Scientist: The target is a PRC-barrel domain-containing protein from Streptomyces, possibly a single domain of it: MTDTKPSAAEPPAVGTAVVDTARGQVGEVRDVQYGHVYLRPFGGGREWPAEPGFVRTATPTEVLSAQVDR
The starting antibody Fv, numbered sequentially along each chain, is: VH: QVQLQQSGPEVVKPGASVKMSCKASGYSSAYFEIHWVRQKPGQGLDWIGYIVIHKGDTDYDEKFKGKATLTSDTSTSTAYMELSSLRSEDTAVYYCARYGLYGEGGPFFYYWGQGTLVTVSS VL: DIVMTQSPDSLAVSLGERVTMNCKSSQSLFFSINNQNYLAWYQQKPGQSPKLLIYWASTRASGVPDRFSGSGSGTDFTLTISSVQAEDVAVYYCQQQYSGTTFGGGTKLEIK

Predicted complex (target, then binder):
Amino acid sequence: MTDTKPSAAEPPAVGTAVVDTARGQVGEVRDVQYGHVYLRPFGGGREWPAEPGFVRTATPTEVLSAQVDR
Amino acid sequence: QVQLQQSGPEVVKPGASVKMSCKASGYSSAYFEIHWVRQKPGQGLDWIGYIVIHKGDTDYDEKFKGKATLTSDTSTSTAYMELSSLRSEDTAVYYCARYGLYGEGGPFFYYWGQGTLVTVSS
Amino acid sequence: DIVMTQSPDSLAVSLGERVTMNCKSSQSLFFSINNQNYLAWYQQKPGQSPKLLIYWASTRASGVPDRFSGSGSGTDFTLTISSVQAEDVAVYYCQQQYSGTTFGGGTKLEIK
């Protein structure tokens, strides 16, 4: 069966806490352009591009853990 | 389209072990979690734990530590759960489930396998 | 550990009736960073796997009929079926994803 990519009806809003499931990394959405979701580590640092099809919303535990571990 | 196909039912004796599978098909990243949920006959849903397919990272609810062992095979996108030292109270349907990506139900179980019935009888 | 308590344990209603069922969490499920309540509702029909019905407390999952709605915030949540259909016979579970994963005990809906 051909796989269906996750819905892309609406990109994540700026400020949303998400997981880049390709990297296993939590980030905050900073921008959405040209088929990429740009994420920043909590606490600052370099942004990285994530593929929208690999992004999911983070749980509160994931966000809080990422803030502590930086 | 994501699908989770689970292995067939098992009938085992007390003290035995059983290993079941959950094969994910469809386009998805290598870093996704497969969660496992138990449902005893006529009862509700108990979260067991998860495994990240690609990395093999796991986490378990405390009451399943020592009972359940989660492993994975990245090349086949398959998660495995082994239940050990089975007793009659372990008779249940065991589901695998996966979070939705953004726009697909958030970090909630949008995708479910069909369940694997494990019957422990003497 | 967040405890999820559902009420009532069961309901028996006539076709077309409006029903409500409740879910209470022992702690707030609202996360200010995402501005969301980490609460979902599932429907499990006899002999079937659970199906995600409502997420973020009030957002219907794809393909879920408009007669299903979710409401509430913080610790108190409600699932409403505006006009019950025969195919709605199921057990309904709430579930939190704020800290770990916990399901409520379920509310069984029957048609009298």
How does it sit?

Colleague: All structures and binding outcomes here are computed, not measured. I'll mark antibody residues VH or VL; the rest are the target's. VH covers Thr21 and Gly53 through Arg56, with VH Glu33 forming a salt bridge to Arg56 and VH Tyr102 hydrogen bonding to Val55, backbone to backbone. VL lies against Ala17, Thr57 through Pro60, and Val63.

Scientist: Does the antibody bind better with VH E33D?

Colleague: No, it is predicted to bind far worse. VH Glu33 pairs with Arg56 despite the like charge of nearby Glu62. Aspartate keeps the charge with less reach, which may suit this spot poorly, but the mutant has no reliable pose to inspect.

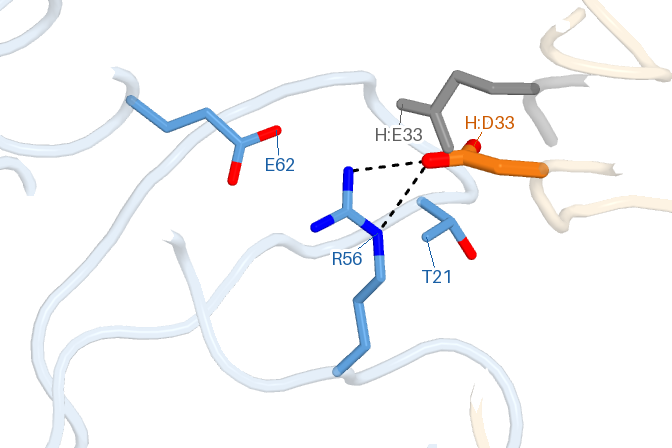
VH E33D near Thr21, Arg56 and Glu62, with the old side chain gray, the new one orange and target residues blue. Throughout, dashed lines are the polar contacts of just the one model drawn; some don't hold up in repeat predictions, and the text doesn't count them.

Scientist: Does the VH L101D + VL F31L mutant lose affinity?

Colleague: Yes, the predicted loss is large. VH Leu101 rests on Gly53 and Phe54, and VL Phe31 on Pro60 and Val63. Burying a charge or shrinking a side chain could spoil those nonpolar contacts, though the new arrangement is uncertain.

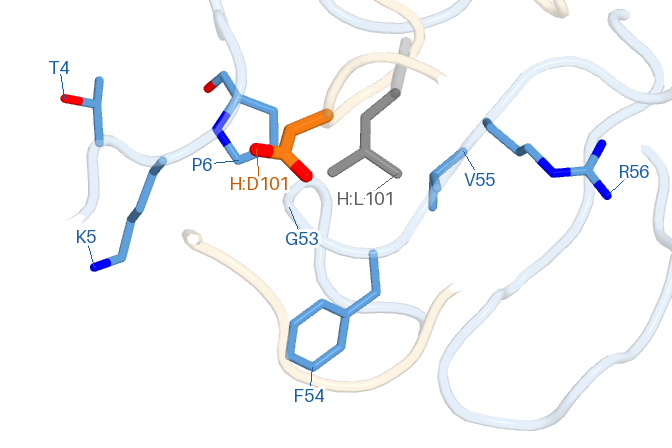
VH L101D overlaid on the earlier pose, near Gly53, Phe54 and Val55.

Scientist: Might VH Y31I be expected to bind more poorly?

Colleague: Yes, poorer binding is expected, with no dependable pose. VH Tyr31 lies across Thr21, Ala22 and Arg23, and branched isoleucine may fit there less well than a flat ring.

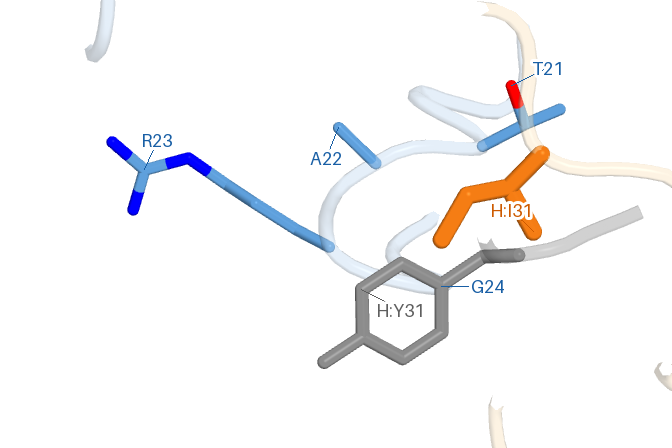
VH Y31I overlaid on the earlier pose, near Thr21, Ala22 and Arg23.

Scientist: Is binding better with VH Y99E + VL G100T?

Colleague: No, the prediction is much worse. VH Tyr99 leans on Arg56, while VL Gly100 only grazes Thr61. Glutamate might attract Arg56, but it also adds charge where VH Glu33 and Glu62 are already close. The pose is unresolved, and either substitution could be responsible.

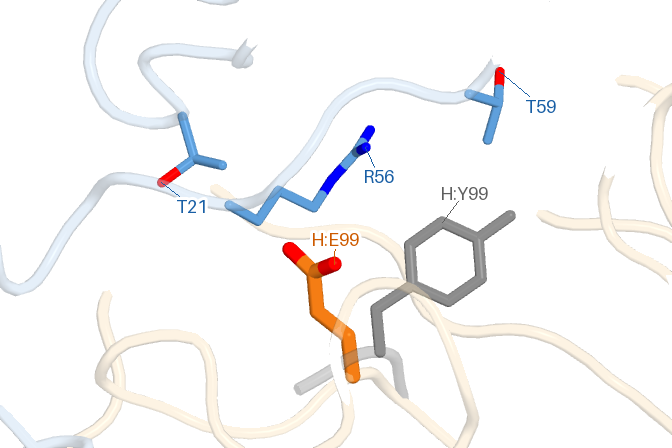
VH Y99E overlaid on the earlier pose, near Thr21, Arg56 and Thr59.

Scientist: Does VL N34L cost affinity?

Colleague: Yes, predicted affinity drops, and no clear pose emerges. VL Asn34 hydrogen bonds to the backbone of Ala17 and Ala58. Leucine's side chain cannot do that, which probably explains the loss.

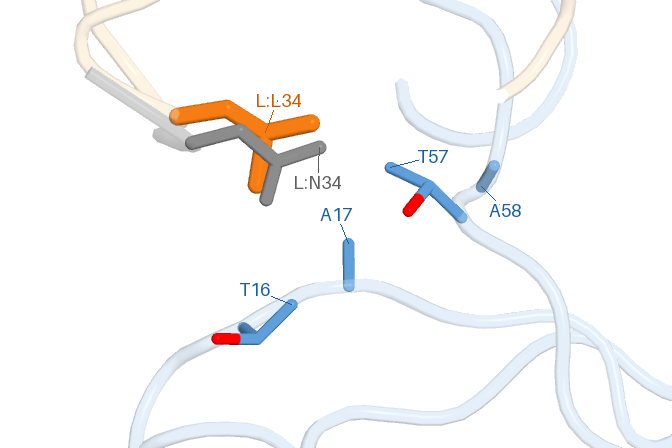
VL N34L near Thr16, Ala17, Thr57 and Ala58.

Scientist: Would you expect poorer binding from VH Y31H?

Colleague: No; it should bind better, according to the prediction. Histidine keeps the contacts with Thr21 and Ala22 and trades Arg23 for Phe54. Given the isoleucine result, a compact, flat ring seems to suit this position. This becomes the current lead, on which the next substitutions build.

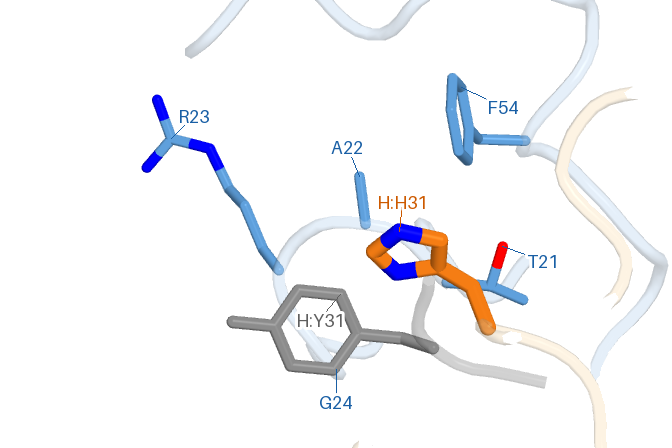
VH Y31H near Thr21, Ala22, Arg23 and Phe54.

Scientist: Does it bind better with VH F32L + VL F31W?

Colleague: No, worse in the model. VH Phe32 touches Thr21, Phe54 and Arg56, whereas leucine makes no lasting contact. VH Tyr27 also loses Gly53 and Phe54, and VH Ser28 its bond to Gly53. The tryptophan adds Ala17 and Thr59 to Pro60 and Val63, so I suspect the loosened VH loop.

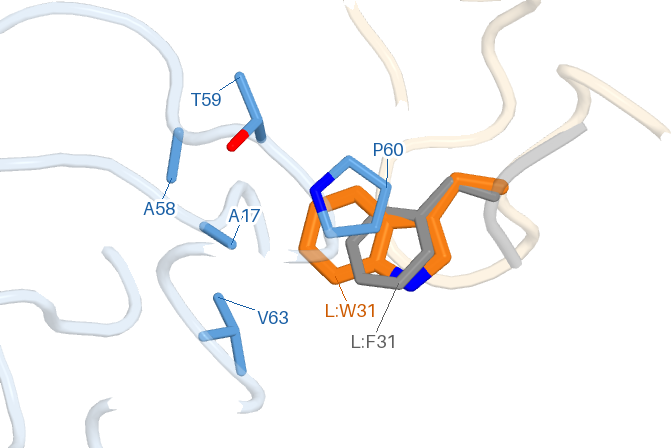
VL F31W near Ala17, Thr59, Pro60 and Val63.

Scientist: Does the VL Y98R mutant lose affinity?

Colleague: Yes, affinity is predicted to fall. VL Tyr98 sits against Pro60, but the arginine hydrogen bonds to the backbone of Gly24, with the antibody positioned differently. Ring-on-proline packing may help hold the original orientation.

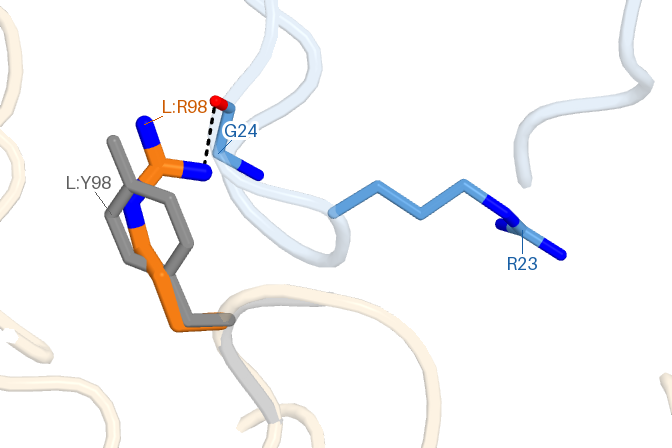
VL Y98R near Arg23 and Gly24, with the old antibody overlaid on the new pose.

Scientist: Might VH E33W bind more poorly?

Colleague: Yes, far poorer binding is expected, without a trustworthy pose. Tryptophan cannot form the salt bridge to Arg56, and its bulk may crowd the site.

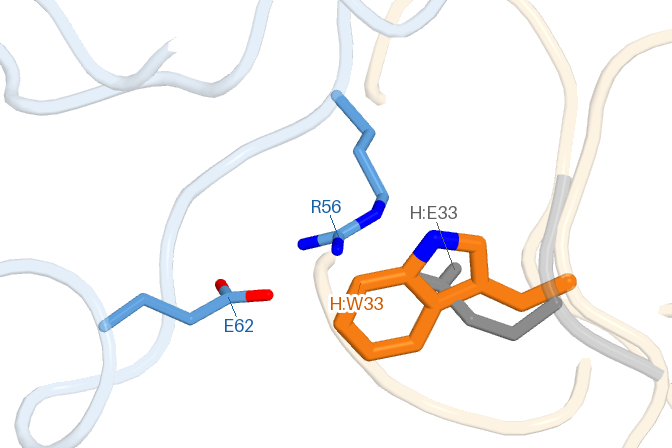
VH E33W overlaid on the earlier pose, near Arg56 and Glu62.

Scientist: Is binding better with VH Y99R + VL F31Q?

Colleague: No, it is modelled as far worse. Arginine replaces a ring beside Arg56 with a like charge, and polar glutamine replaces the ring on Pro60 and Val63. Either could hurt, and the complex is too uncertain to tell.

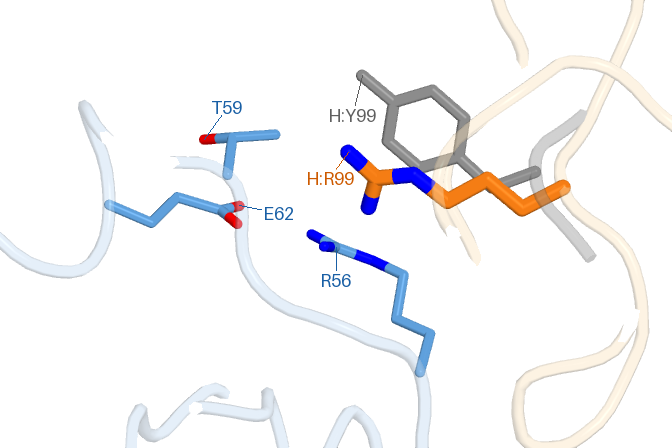
VH Y99R overlaid on the earlier pose, near Arg56, Thr59 and Glu62.

Scientist: Is affinity lost with VH F32V + VL Y38I?

Colleague: Yes, computed affinity declines. Like leucine, valine at VH 32 fails to hold Thr21, Phe54 and Arg56, and VH Tyr27 again leaves Phe54. Isoleucine keeps Pro60 but gives up VL Tyr38's contact with Thr59 and its hydrogen bond to the Ala58 backbone. Both losses may count.

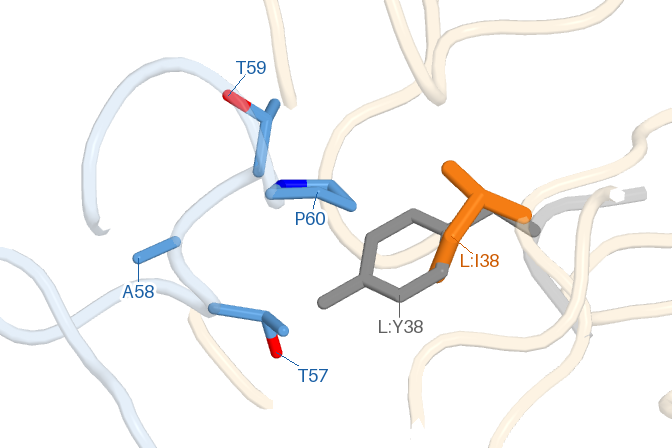
VL Y38I near Thr57, Ala58, Thr59 and Pro60.

Scientist: Should we expect VH S28N + Y99L to bind more poorly?

Colleague: No; better binding is expected, making this the current lead. Leucine still rests on Arg56, so a ring seems unnecessary there. Asparagine keeps Phe54 but lacks serine's hydrogen bond to the Gly53 backbone. VH Tyr27 also loses Gly53, and VH Leu101 loses Pro6. These contacts don't explain the gain, and neither substitution can take sole credit.

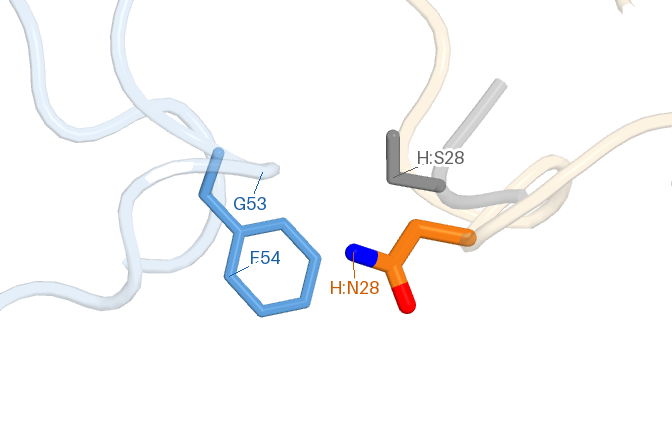
VH S28N near Gly53 and Phe54.

Scientist: Does it bind better with VH E33Y + G103D?

Colleague: No, far worse by prediction, with no settled pose. Tyrosine removes the charge pairing with Arg56, as tryptophan did. Aspartate may also strain the loop where VH Gly103's backbone hydrogen bonds to Ser7.

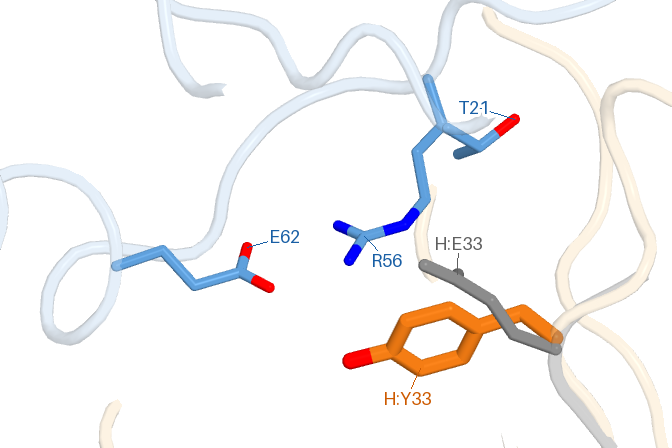
VH E33Y overlaid on the earlier pose, near Thr21, Arg56 and Glu62.

Scientist: Does the VH Y102P + P107A mutant lose affinity?

Colleague: Yes, a great deal in the model. The new proline touches Pro12, Val55 and Arg56, but VH Tyr102's contact with Pro11 and backbone bond to Val55 are gone. Proline has no backbone NH to donate, which may be why that bond breaks. Alanine also only brushes Thr57, where VH Pro107 sits snugly.

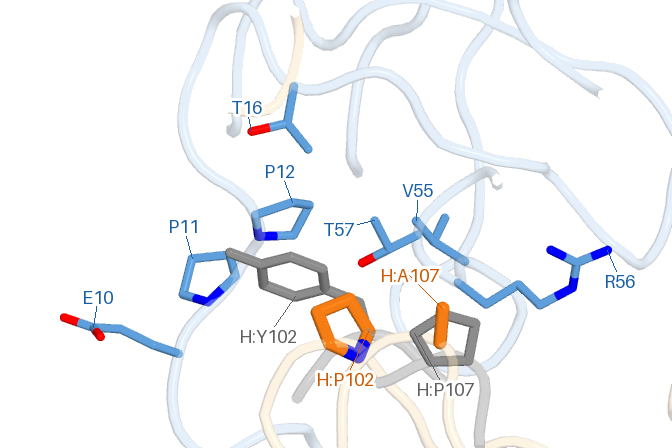
VH Y102P + P107A near Pro11, Pro12, Val55, Arg56 and Thr57.

Scientist: Might VH N28M + E33D bind more poorly?

Colleague: Yes, weaker binding is expected. Methionine touches Phe54 as asparagine does. Aspartate retains the Arg56 salt bridge here, although Glu62's like charge is now close. Since VH E33D also fares badly alone, the fit of that acidic group probably matters as well as its charge.

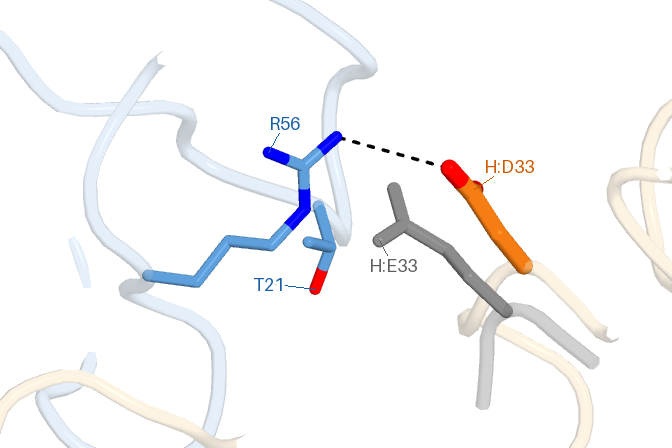
VH E33D near Thr21 and Arg56.

Scientist: Is binding better with VL F31D + Y38F?

Colleague: No, much worse is predicted. Aspartate keeps Pro60 but loses Val63. Phenylalanine adds Thr57 to Thr59 and Pro60, yet has no hydroxyl to bond with the Ala58 backbone, and VL Asn34 stops packing against Ala17. New contacts from VH Leu101 to Pro6 and VH Tyr102 to Val18 and Thr57 apparently don't compensate.

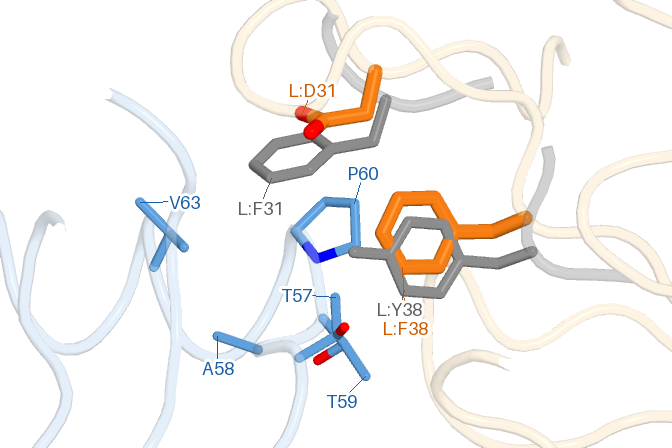
VL F31D + Y38F near Thr57, Ala58, Thr59, Pro60 and Val63.

Scientist: Does VH G103N + VL I33F cost affinity?

Colleague: No, it gains predicted affinity and becomes the current lead. VL Ile33 touches only Phe42, while phenylalanine also reaches Ala17 and Glu28. Asparagine gives up glycine's backbone bond to Ser7 and just skims Glu10, but neighbouring VH Tyr102 gains a hydrogen bond to the Glu10 backbone and contacts with Pro52 and Arg56. Either substitution could contribute.

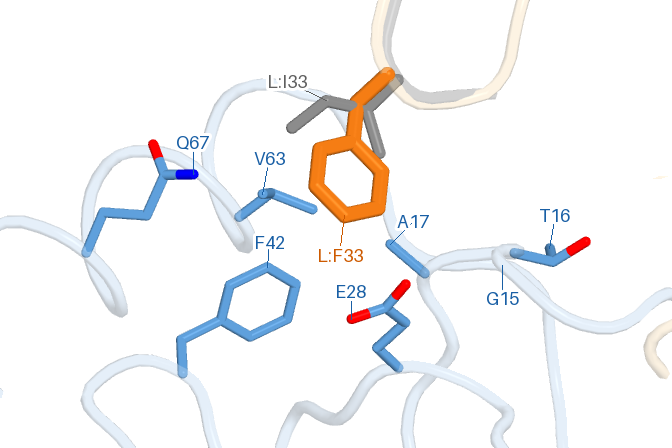
VL I33F near Ala17, Glu28 and Phe42.

Scientist: Which design is best overall?

Colleague: That one, carrying VH S28N + Y31H + Y99L + G103N and VL I33F. It is predicted to bind far better than the start, with a confidently modelled interface in which VH Asn28 now bonds to the Gly53 backbone. Its sequence is: VH: QVQLQQSGPEVVKPGASVKMSCKASGYNSAHFEIHWVRQKPGQGLDWIGYIVIHKGDTDYDEKFKGKATLTSDTSTSTAYMELSSLRSEDTAVYYCARLGLYNEGGPFFYYWGQGTLVTVSS VL: DIVMTQSPDSLAVSLGERVTMNCKSSQSLFFSFNNQNYLAWYQQKPGQSPKLLIYWASTRASGVPDRFSGSGSGTDFTLTISSVQAEDVAVYYCQQQYSGTTFGGGTKLEIK

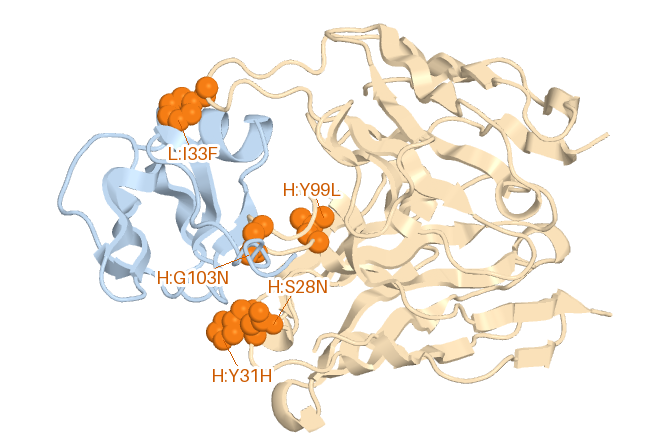
The final complex, with the target pale blue, the antibody pale orange and side chains that differ from the start as orange spheres.

Scientist: So what does this target want from a binder?

Colleague: The predictions favor glutamate at VH 33 facing Arg56, histidine at VH 31 against Thr21 and Phe54, and asparagine at VL 34 bonding to the target backbone. They also favor tyrosine at VL 98 on Pro60.

The evidence from paired substitutions is less direct. It supports phenylalanine at VH 32, leucine at VH 99 and 101, and VH Tyr102 with its backbone bond to Val55. In VL, it supports phenylalanine at 31 and 33 for nonpolar packing, and Tyr38 with its hydroxyl for Ala58.

The predictions argue against replacing VH Glu33, even with aspartate, and against charge at VH 99, VH 101 or VL 31. They also disfavor shrinking VH Phe32 or giving up the hydrogen bonds to Val55 and Ala58.